Q: Which surface of the target, a Nudix hydrolase domain-containing protein, does this 73-residue minibinder cover?

The target sequence: MQERVRAVLLTPNDTLLLIKRIRPGIDPYWVIVGGKIETTDASPEDALRREVREEIAGEAEILHLLHTIETDDERQMFYLARIEKWNFADRTGPEFSQEGRGEYLLEEIPLTGTALDAVNLLPKEFATVLREAVERGEVLTVR

The starting binder: MDTRGMTPIQIRREFSRRSREQMREAARRGLSLEDANRLVMRTAQEAGAPYLDDPRLIDELIDIHEAVRAAAQ

Predicted starting complex, target first:
Amino acid sequence: MQERVRAVLLTPNDTLLLIKRIRPGIDPYWVIVGGKIETTDASPEDALRREVREEIAGEAEILHLLHTIETDDERQMFYLARIEKWNFADRTGPEFSQEGRGEYLLEEIPLTGTALDAVNLLPKEFATVLREAVERGEVLTVR
Amino acid sequence: MDTRGMTPIQIRREFSRRSREQMREAARRGLSLEDANRLVMRTAQEAGAPYLDDPRLIDELIDIHEAVRAAAQ
Repeated sequence: MQERVRAVLLTPNDTLLLIKRIRPGIDPYWVIVGGKIETTDASPEDALRREVREEIAGEAEILHLLHTIETDDERQMFYLARIEKWNFADRTGPEFSQEGRGEYLLEEIPLTGTALDAVNLLPKEFATVLREAVERGEVLTVR
Repeated sequence: MDTRGMTPIQIRREFSRRSREQMREAARRGLSLEDANRLVMRTAQEAGAPYLDDPRLIDELIDIHEAVRAAAQ
């Protein structure tokens, strides 16, 4: 069973941070910051903080688990988290040094159902969950 | 592809298998990564394939193209 963590990052601007992927021959899509839990991570939460540091040079304040997607070979855990500062230019993840992988762009989008409808967020199961949670006021930025 | 009688997991596995083989063949034919990806994604869209929403599969397809092209050198 492979395990992955994903950080749904709320900013002080009432926005979500997403990574837009532009790859050859594929329509643009957006993903949530995260990656595999490594054997050296002490917990899923530690893996989440590490991934946020690697991908956007930020520090995540984890609030709680929102949703888990489980297939027969993988479990993805989506956490709601706050982030105060980040610097995409300082990212260090190994995927960012591999040629041919296309582009990674960091985007802030408004914390609204309308903004979520305007992006092809993957995986779609989670995009649906997140969209509904936002519309019901279940995703709140804390001052 | 005929998906009658298949569970959602079985459908995802079979589409993934077919997509990987289609990518191998496209790479063996010398298609660029862009052309190979367009071919695989169009086939999946026409079949209504659920794996269009799986970034992991997209990464695997690109890895396959790279590996097949590298072996052809």

A: Binder helix 2 lies along the target's Pro24, Gly25 and Ile26 loop. Helix 3 covers target Tyr29, Val31 and Leu122 and forms salt bridges with target Arg23, Arg101, Asp73 and Glu74, while helix 1 reaches target Asp72. All structures and outcomes here are computed, not measured. Each variant mutates the reference, meaning the best binder so far.

Q: How does R13E+L33P+R38F stack up against the starting reference on predicted binding?

A: Far behind it, with no reliable placement on the target. Glutamate reverses the charge that pairs with target Asp72, proline may distort helix 2 beside target Pro24, and phenylalanine puts a ring against target Gly25. Any could contribute.

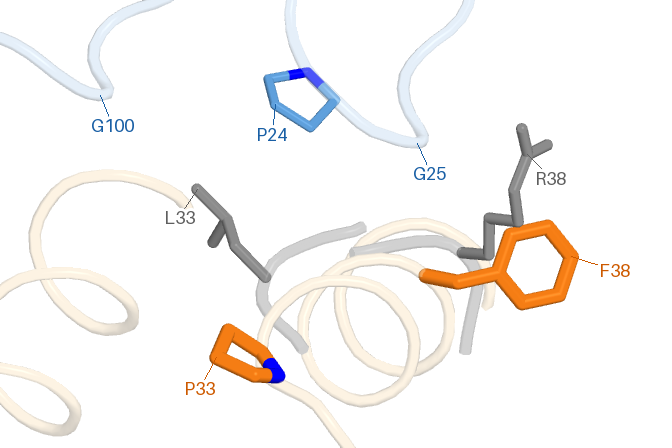
R38F and L33P overlaid on the earlier pose near target Pro24 and Gly25, with old side chains gray, new ones orange and target residues blue. Each close-up shows one of several predicted models, with close polar atoms joined by dashes; the discussion ignores those that don't recur across predictions.

Q: Is binding predicted to improve with L33F+L52I+I62M?

A: No, it is much worse. Binder Phe33 still meets target Pro24, Ile52 grazes target Leu122, and Met62 extends from target Arg23 to Pro24 and Arg101. However, binder Asn37 loses target Ile26 and binder Ile58 loses target Tyr29, so the larger side chains may disturb neighbouring contacts.

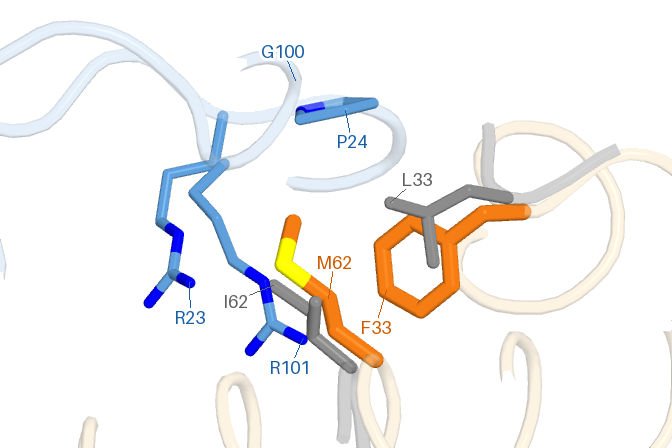
I62M and L33F beside target Arg23, Pro24 and Arg101.

Q: Does R56D+A67R leave predicted binding increased, decreased or unchanged?

A: Essentially unchanged. Binder position 56, in helix 3, trades salt bridges with target Asp73 and Glu74 for bridges with target Arg4 and Arg6, though the aspartate sits near the like charge of Glu74. This mixed patch apparently accommodates either charge. Binder Arg67 makes no steady contact.

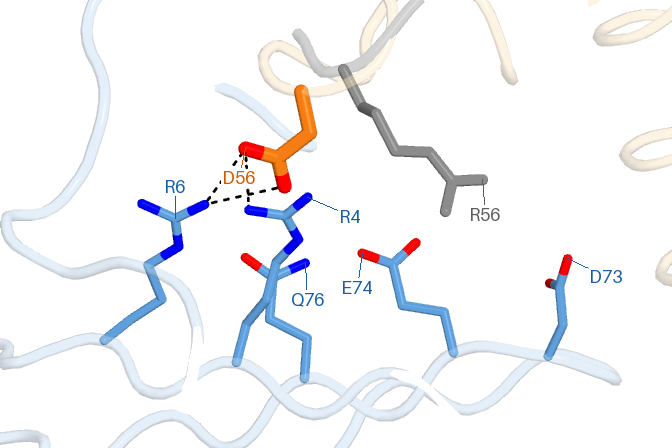
R56D among target Arg4, Arg6, Asp73 and Glu74.

Q: Would N37F+D59K give a stronger or weaker predicted binder?

A: Much weaker, and the complex is uncertain. Phenylalanine cannot reproduce the hydrogen bond from binder Asn37 to the target's Pro24 backbone, and lysine puts a positive charge where binder Asp59 pairs with target Arg23.

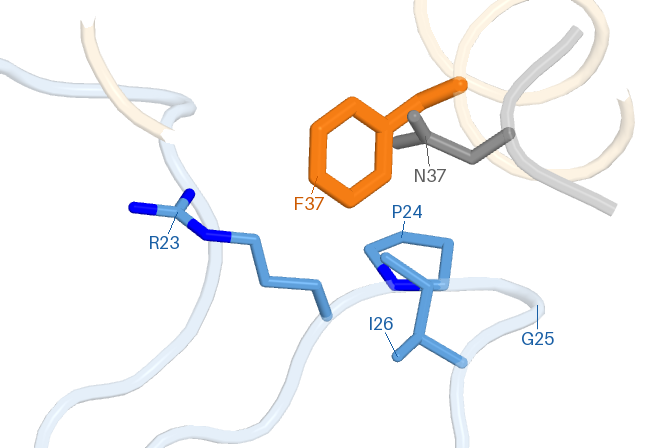
N37F beside target Pro24, Gly25 and Ile26.

Q: What is the predicted effect of N37W+I58K?

A: Negative, strongly so, without a dependable pose. Tryptophan may be too bulky for binder Asn37's place against the target loop. Lysine replaces binder Ile58's hydrophobic contact with target Tyr29 and Arg23, and could be repelled by that arginine.

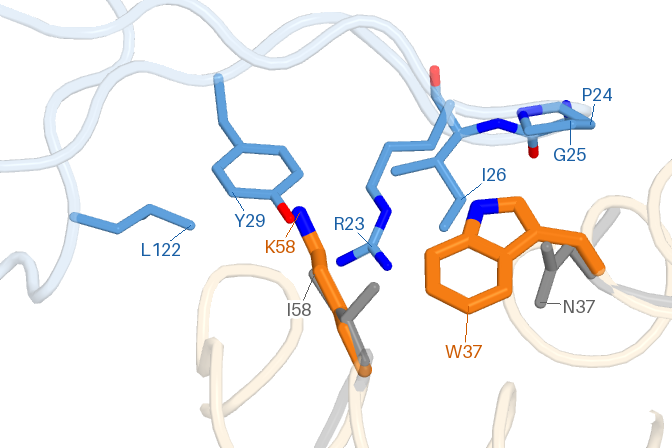
N37W and I58K overlaid on the earlier pose near target Arg23, Pro24 and Tyr29.

Q: Where does D54S+R56D+A71E stand against the reference in the predictions?

A: Ahead of it, so all three mutations carry forward. Binder Asp56 again bridges target Arg4 and Arg6, and binder Asp59 adds target Arg21. Neither Ser54 nor Glu71 of the binder steadily touches the target. Since R56D comes out level alongside A67R, the credit belongs to this combination.

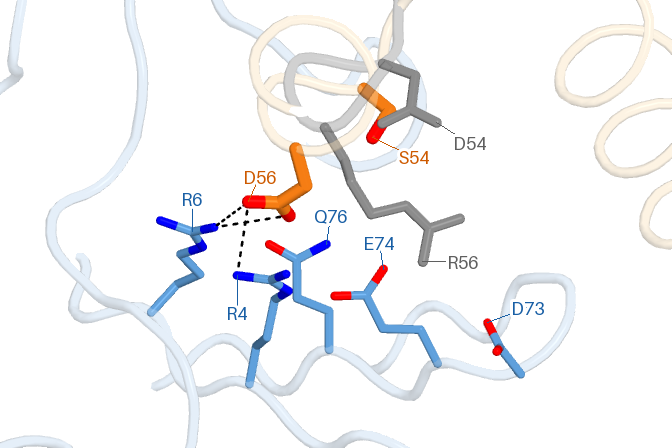
R56D and D54S with target Arg4, Arg6 and Glu74.

Q: Does the modelled binder bind better with E34L+R38Y?

A: No, worse. In binder helix 2, Leu34 keeps target Pro24 but loses Gly25, and Tyr38 only brushes Gly25, where arginine rests against it. The original long, flexible side chains may follow this loop more closely.

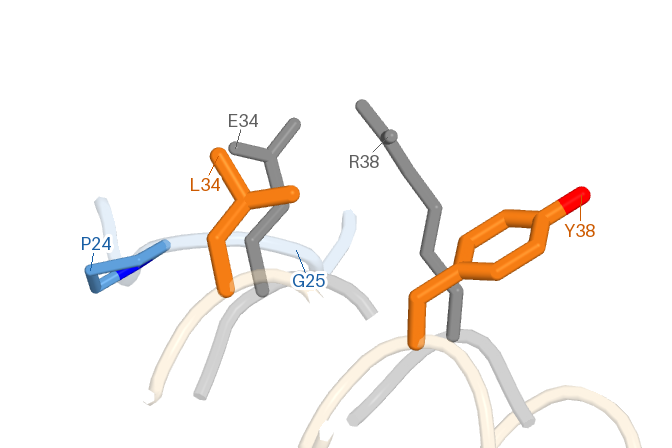
E34L and R38Y facing target Pro24 and Gly25.

Q: How would you classify the predicted effect of L33W+D56W on binding?

A: Sharply decreased, with no trustworthy docking. Tryptophan at binder position 56 cannot form salt bridges with target Arg4 and Arg6, and the one at 33 may crowd target Pro24.

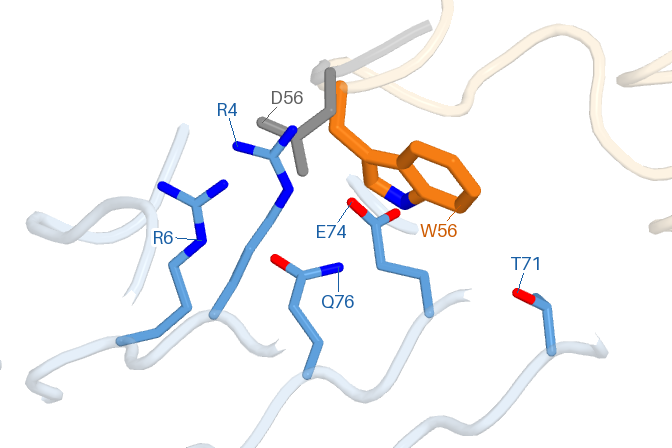
D56W near target Arg4, Arg6 and Glu74.

Q: With I9K+A49L+E66Q, would you expect a stronger or weaker binder?

A: Weaker, by prediction. Binder Lys9 gains a salt bridge with target Asp72, and Leu49 stays off the interface. Binder position 66 exchanges its bridge with target Arg101 for a hydrogen bond to the target's Glu99 backbone, while binder Ile62 also loses Arg101. A new charge pair does not guarantee a net gain.

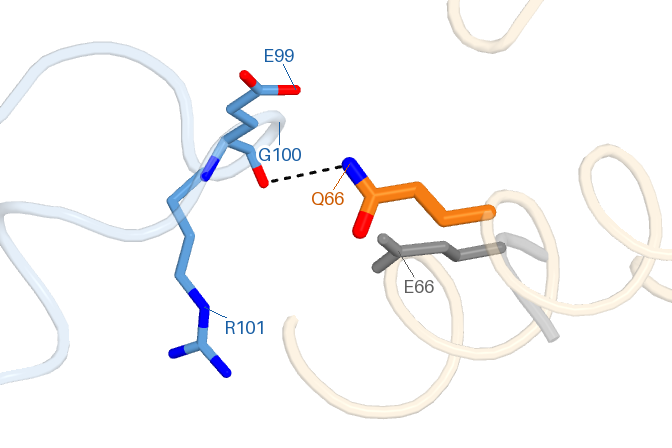
E66Q near target Glu99, Gly100 and Arg101.

Q: What is the computed effect of D59E+D63H?

A: Negative, by a wide margin. In binder helix 3, Glu59 keeps target Arg23 but loses Arg21, and His63 gives up aspartate's bridge with target Arg101. These arginines probably need well-positioned negative charges.

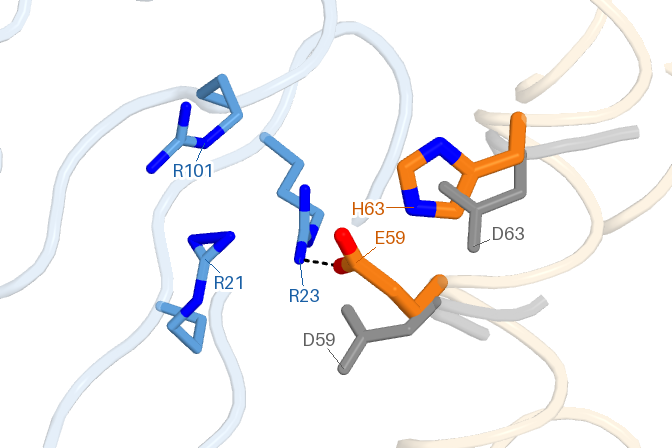
D59E and D63H facing target Arg21, Arg23 and Arg101.

Q: How does E34S+I58P compare with the reference on predicted binding?

A: It falls far behind, and the binder shifts. Binder Ser34 lets go of target Pro24 and Gly25, Pro58 meets target Arg23 instead of Tyr29, and binder Asn37 loses its hydrogen bond. A shorter side chain in helix 2 and a proline in helix 3 could each unsettle the fit.

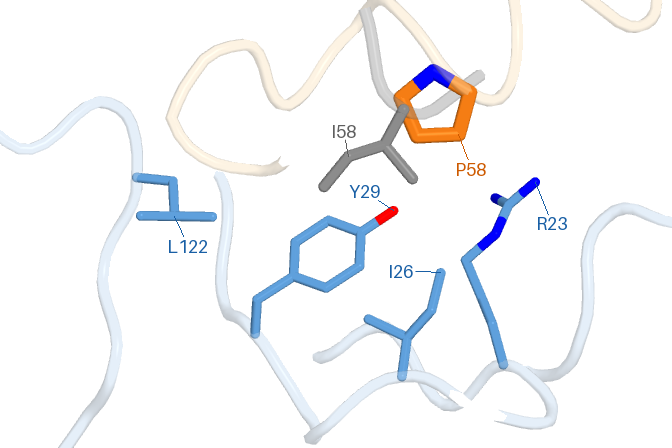
I58P near target Arg23 and Tyr29.

Q: Is R12Q+L33I+N37D predicted to bind better?

A: No, far worse, and its placement is unresolved. Binder Arg12 only skims target Thr71 in the reference, and isoleucine changes the shape facing target Pro24. Aspartate resembles binder Asn37 but lacks its hydrogen-donating amide, a plausible problem against the target backbone.

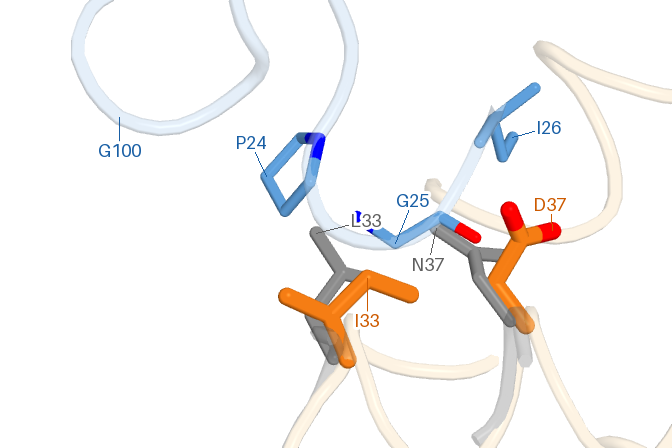
N37D and L33I overlaid on the earlier pose near target Pro24, Gly25 and Ile26.

Q: Is predicted binding increased, decreased or unchanged by R12H+D53Y+I62L?

A: Greatly decreased. Binder His12 settles against target Thr71, Tyr53 moves from target Pro123 and Lys124 to Leu122, and Leu62 leaves target Arg23 for Gly100 while keeping Arg101. Helix 2 loses contacts with target Pro24 and Ile26, and binder Glu66 loses its salt bridge, which may outweigh the new packing.

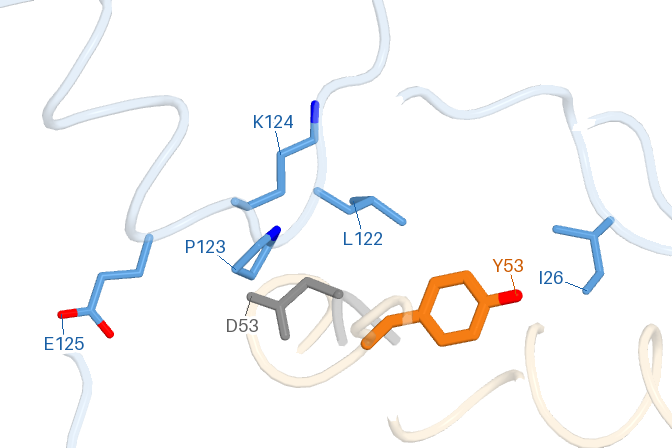
D53Y beside target Leu122, Pro123 and Lys124.

Q: Would D53M+E66Q make the predicted binder stronger or weaker?

A: Stronger, and this becomes the reference. Binder Met53, in the loop before helix 3, leaves target Pro123 and Lys124 and just grazes Leu122. Gln66 gives up target Arg101, lightly touching Glu99 and Gly100. Meanwhile binder Pro55 gains target Tyr29 and Pro123, and binder Asp56 hydrogen-bonds to target Gln76. The benefit may be better seating of helix 3, though neither mutation is isolated.

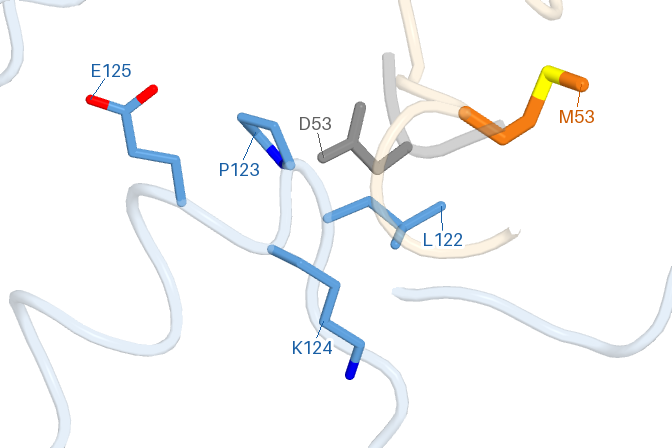
D53M near target Leu122, Pro123 and Lys124.

Q: What does R38H+D56A do to modelled binding?

A: The effect is negative. Binder His38 retains target Gly25, but Ala56 forfeits the bridges with target Arg4 and Arg6 and the hydrogen bond to target Gln76. Those losses are the likelier cause.

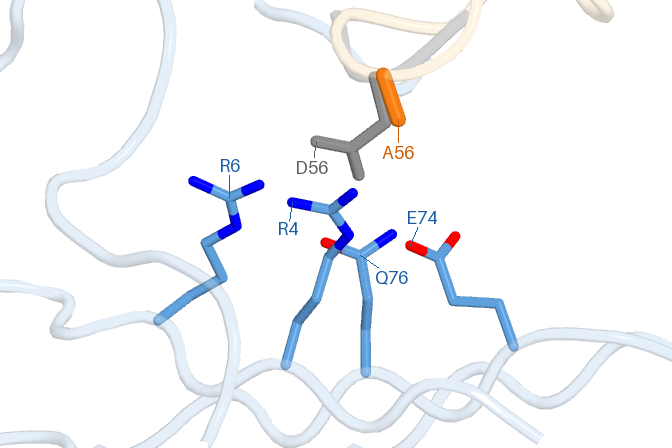
D56A facing target Arg4, Arg6 and Gln76.

Q: How does I58L+D59H stack up against the reference in the predictions?

A: Far behind, with no settled binding mode. Leucine reshapes the contact with target Tyr29, while histidine removes a negative charge now shared by target Arg21, Arg23 and Arg101, probably the bigger disruption.

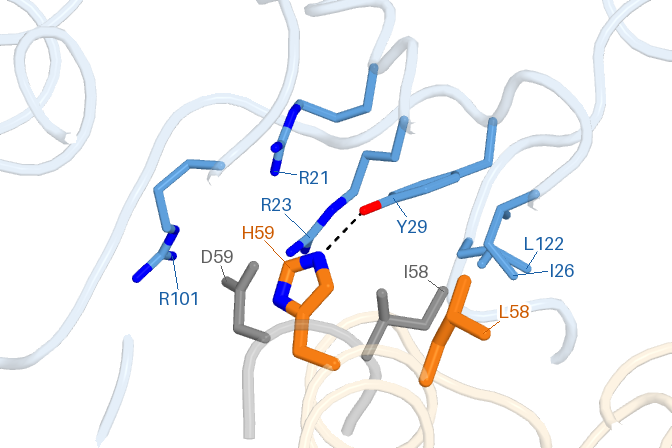
D59H and I58L near target Arg21, Arg23, Tyr29 and Arg101.

Q: Does L33M+N37Q+D56G improve computed binding?

A: No, it is much worse, and the pose is unreliable. Methionine alters the contact with target Pro24, and glutamine keeps binder Asn37's amide but may overshoot the target backbone. Glycine removes the partner of target Arg4 and Arg6 and may loosen helix 3.

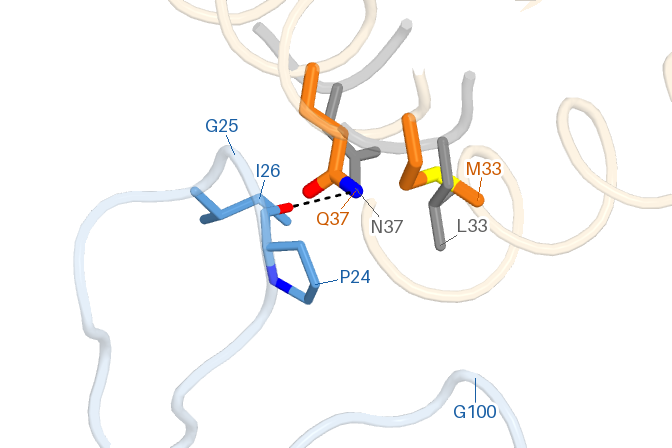
N37Q and L33M beside target Pro24, Gly25 and Ile26.

Q: How would you classify predicted binding with L33Q+Y51F+D56E?

A: About unchanged, so the reference stays. Binder Gln33 only brushes target Pro24, and Phe51 lies against target Lys124 as tyrosine does. Binder Glu56 still touches target Arg4 and bridges Arg6, though the Arg4 bridge and the bond to target Gln76 disappear. Retaining the negative charge may be enough.

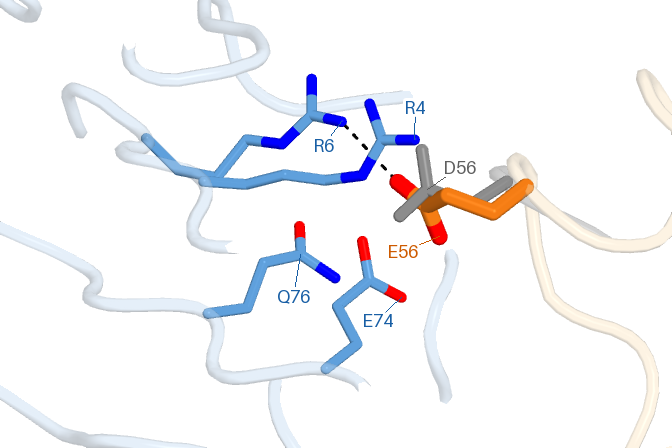
D56E with target Arg4, Arg6 and Gln76.

Q: Would you expect a stronger or weaker binder from R12E+R38P+D59T?

A: Much weaker in the prediction, with no credible complex. Glutamate reverses binder Arg12's charge, now paired with target Glu125. Proline may kink helix 2 at target Gly25, and threonine cannot replace binder Asp59's salt bridges.

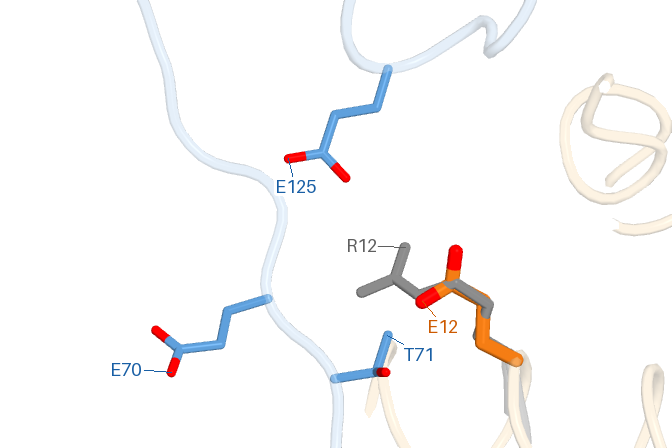
R12E overlaid on the earlier pose near target Thr71 and Glu125.

Q: Which design comes out best overall?

A: The one carrying D53M+D54S+R56D+E66Q+A71E. Its predicted binding is far better than the start's, and its interface is modelled confidently.

Its sequence: MDTRGMTPIQIRREFSRRSREQMREAARRGLSLEDANRLVMRTAQEAGAPYLMSPDLIDELIDIHQAVRAEAQ

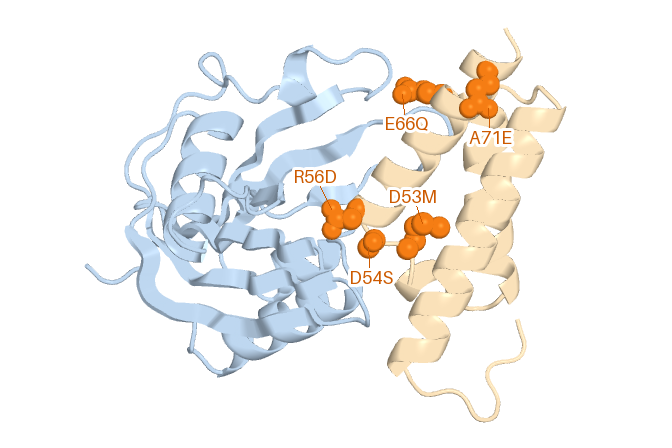
The final complex, with the target pale blue, the binder pale orange and side chains that differ from the start as orange spheres.

Q: What does this target want from a binder?

A: The predictions favor acidic side chains along helix 3: binder Asp59 for target Arg21, Arg23 and Arg101, Asp63 for Arg101, and Asp56, or perhaps glutamate, for target Arg4 and Arg6. Beside them, compact hydrophobic binder residues Pro55, Ile58 and Ile62 cover target Tyr29, Val31, Leu122 and Arg23.

On helix 2, they favor Asn37 bonding to the target's Pro24 backbone, with binder Leu33, Glu34, Arg38 and Met41 lining that loop. At the edges, binder Arg12 and Arg13 pair with target Glu125 and Asp72, and an aromatic ring at 51 meets target Lys124. The best design needs no acid at 53 or 66.

Because the mutations come in groups, the cautions are inferences. The predictions argue against replacing binder Asn37 or Asp59, putting an uncharged residue at 56, crowding the target's Pro24 loop with aromatic rings, or adding prolines within the binder's helices.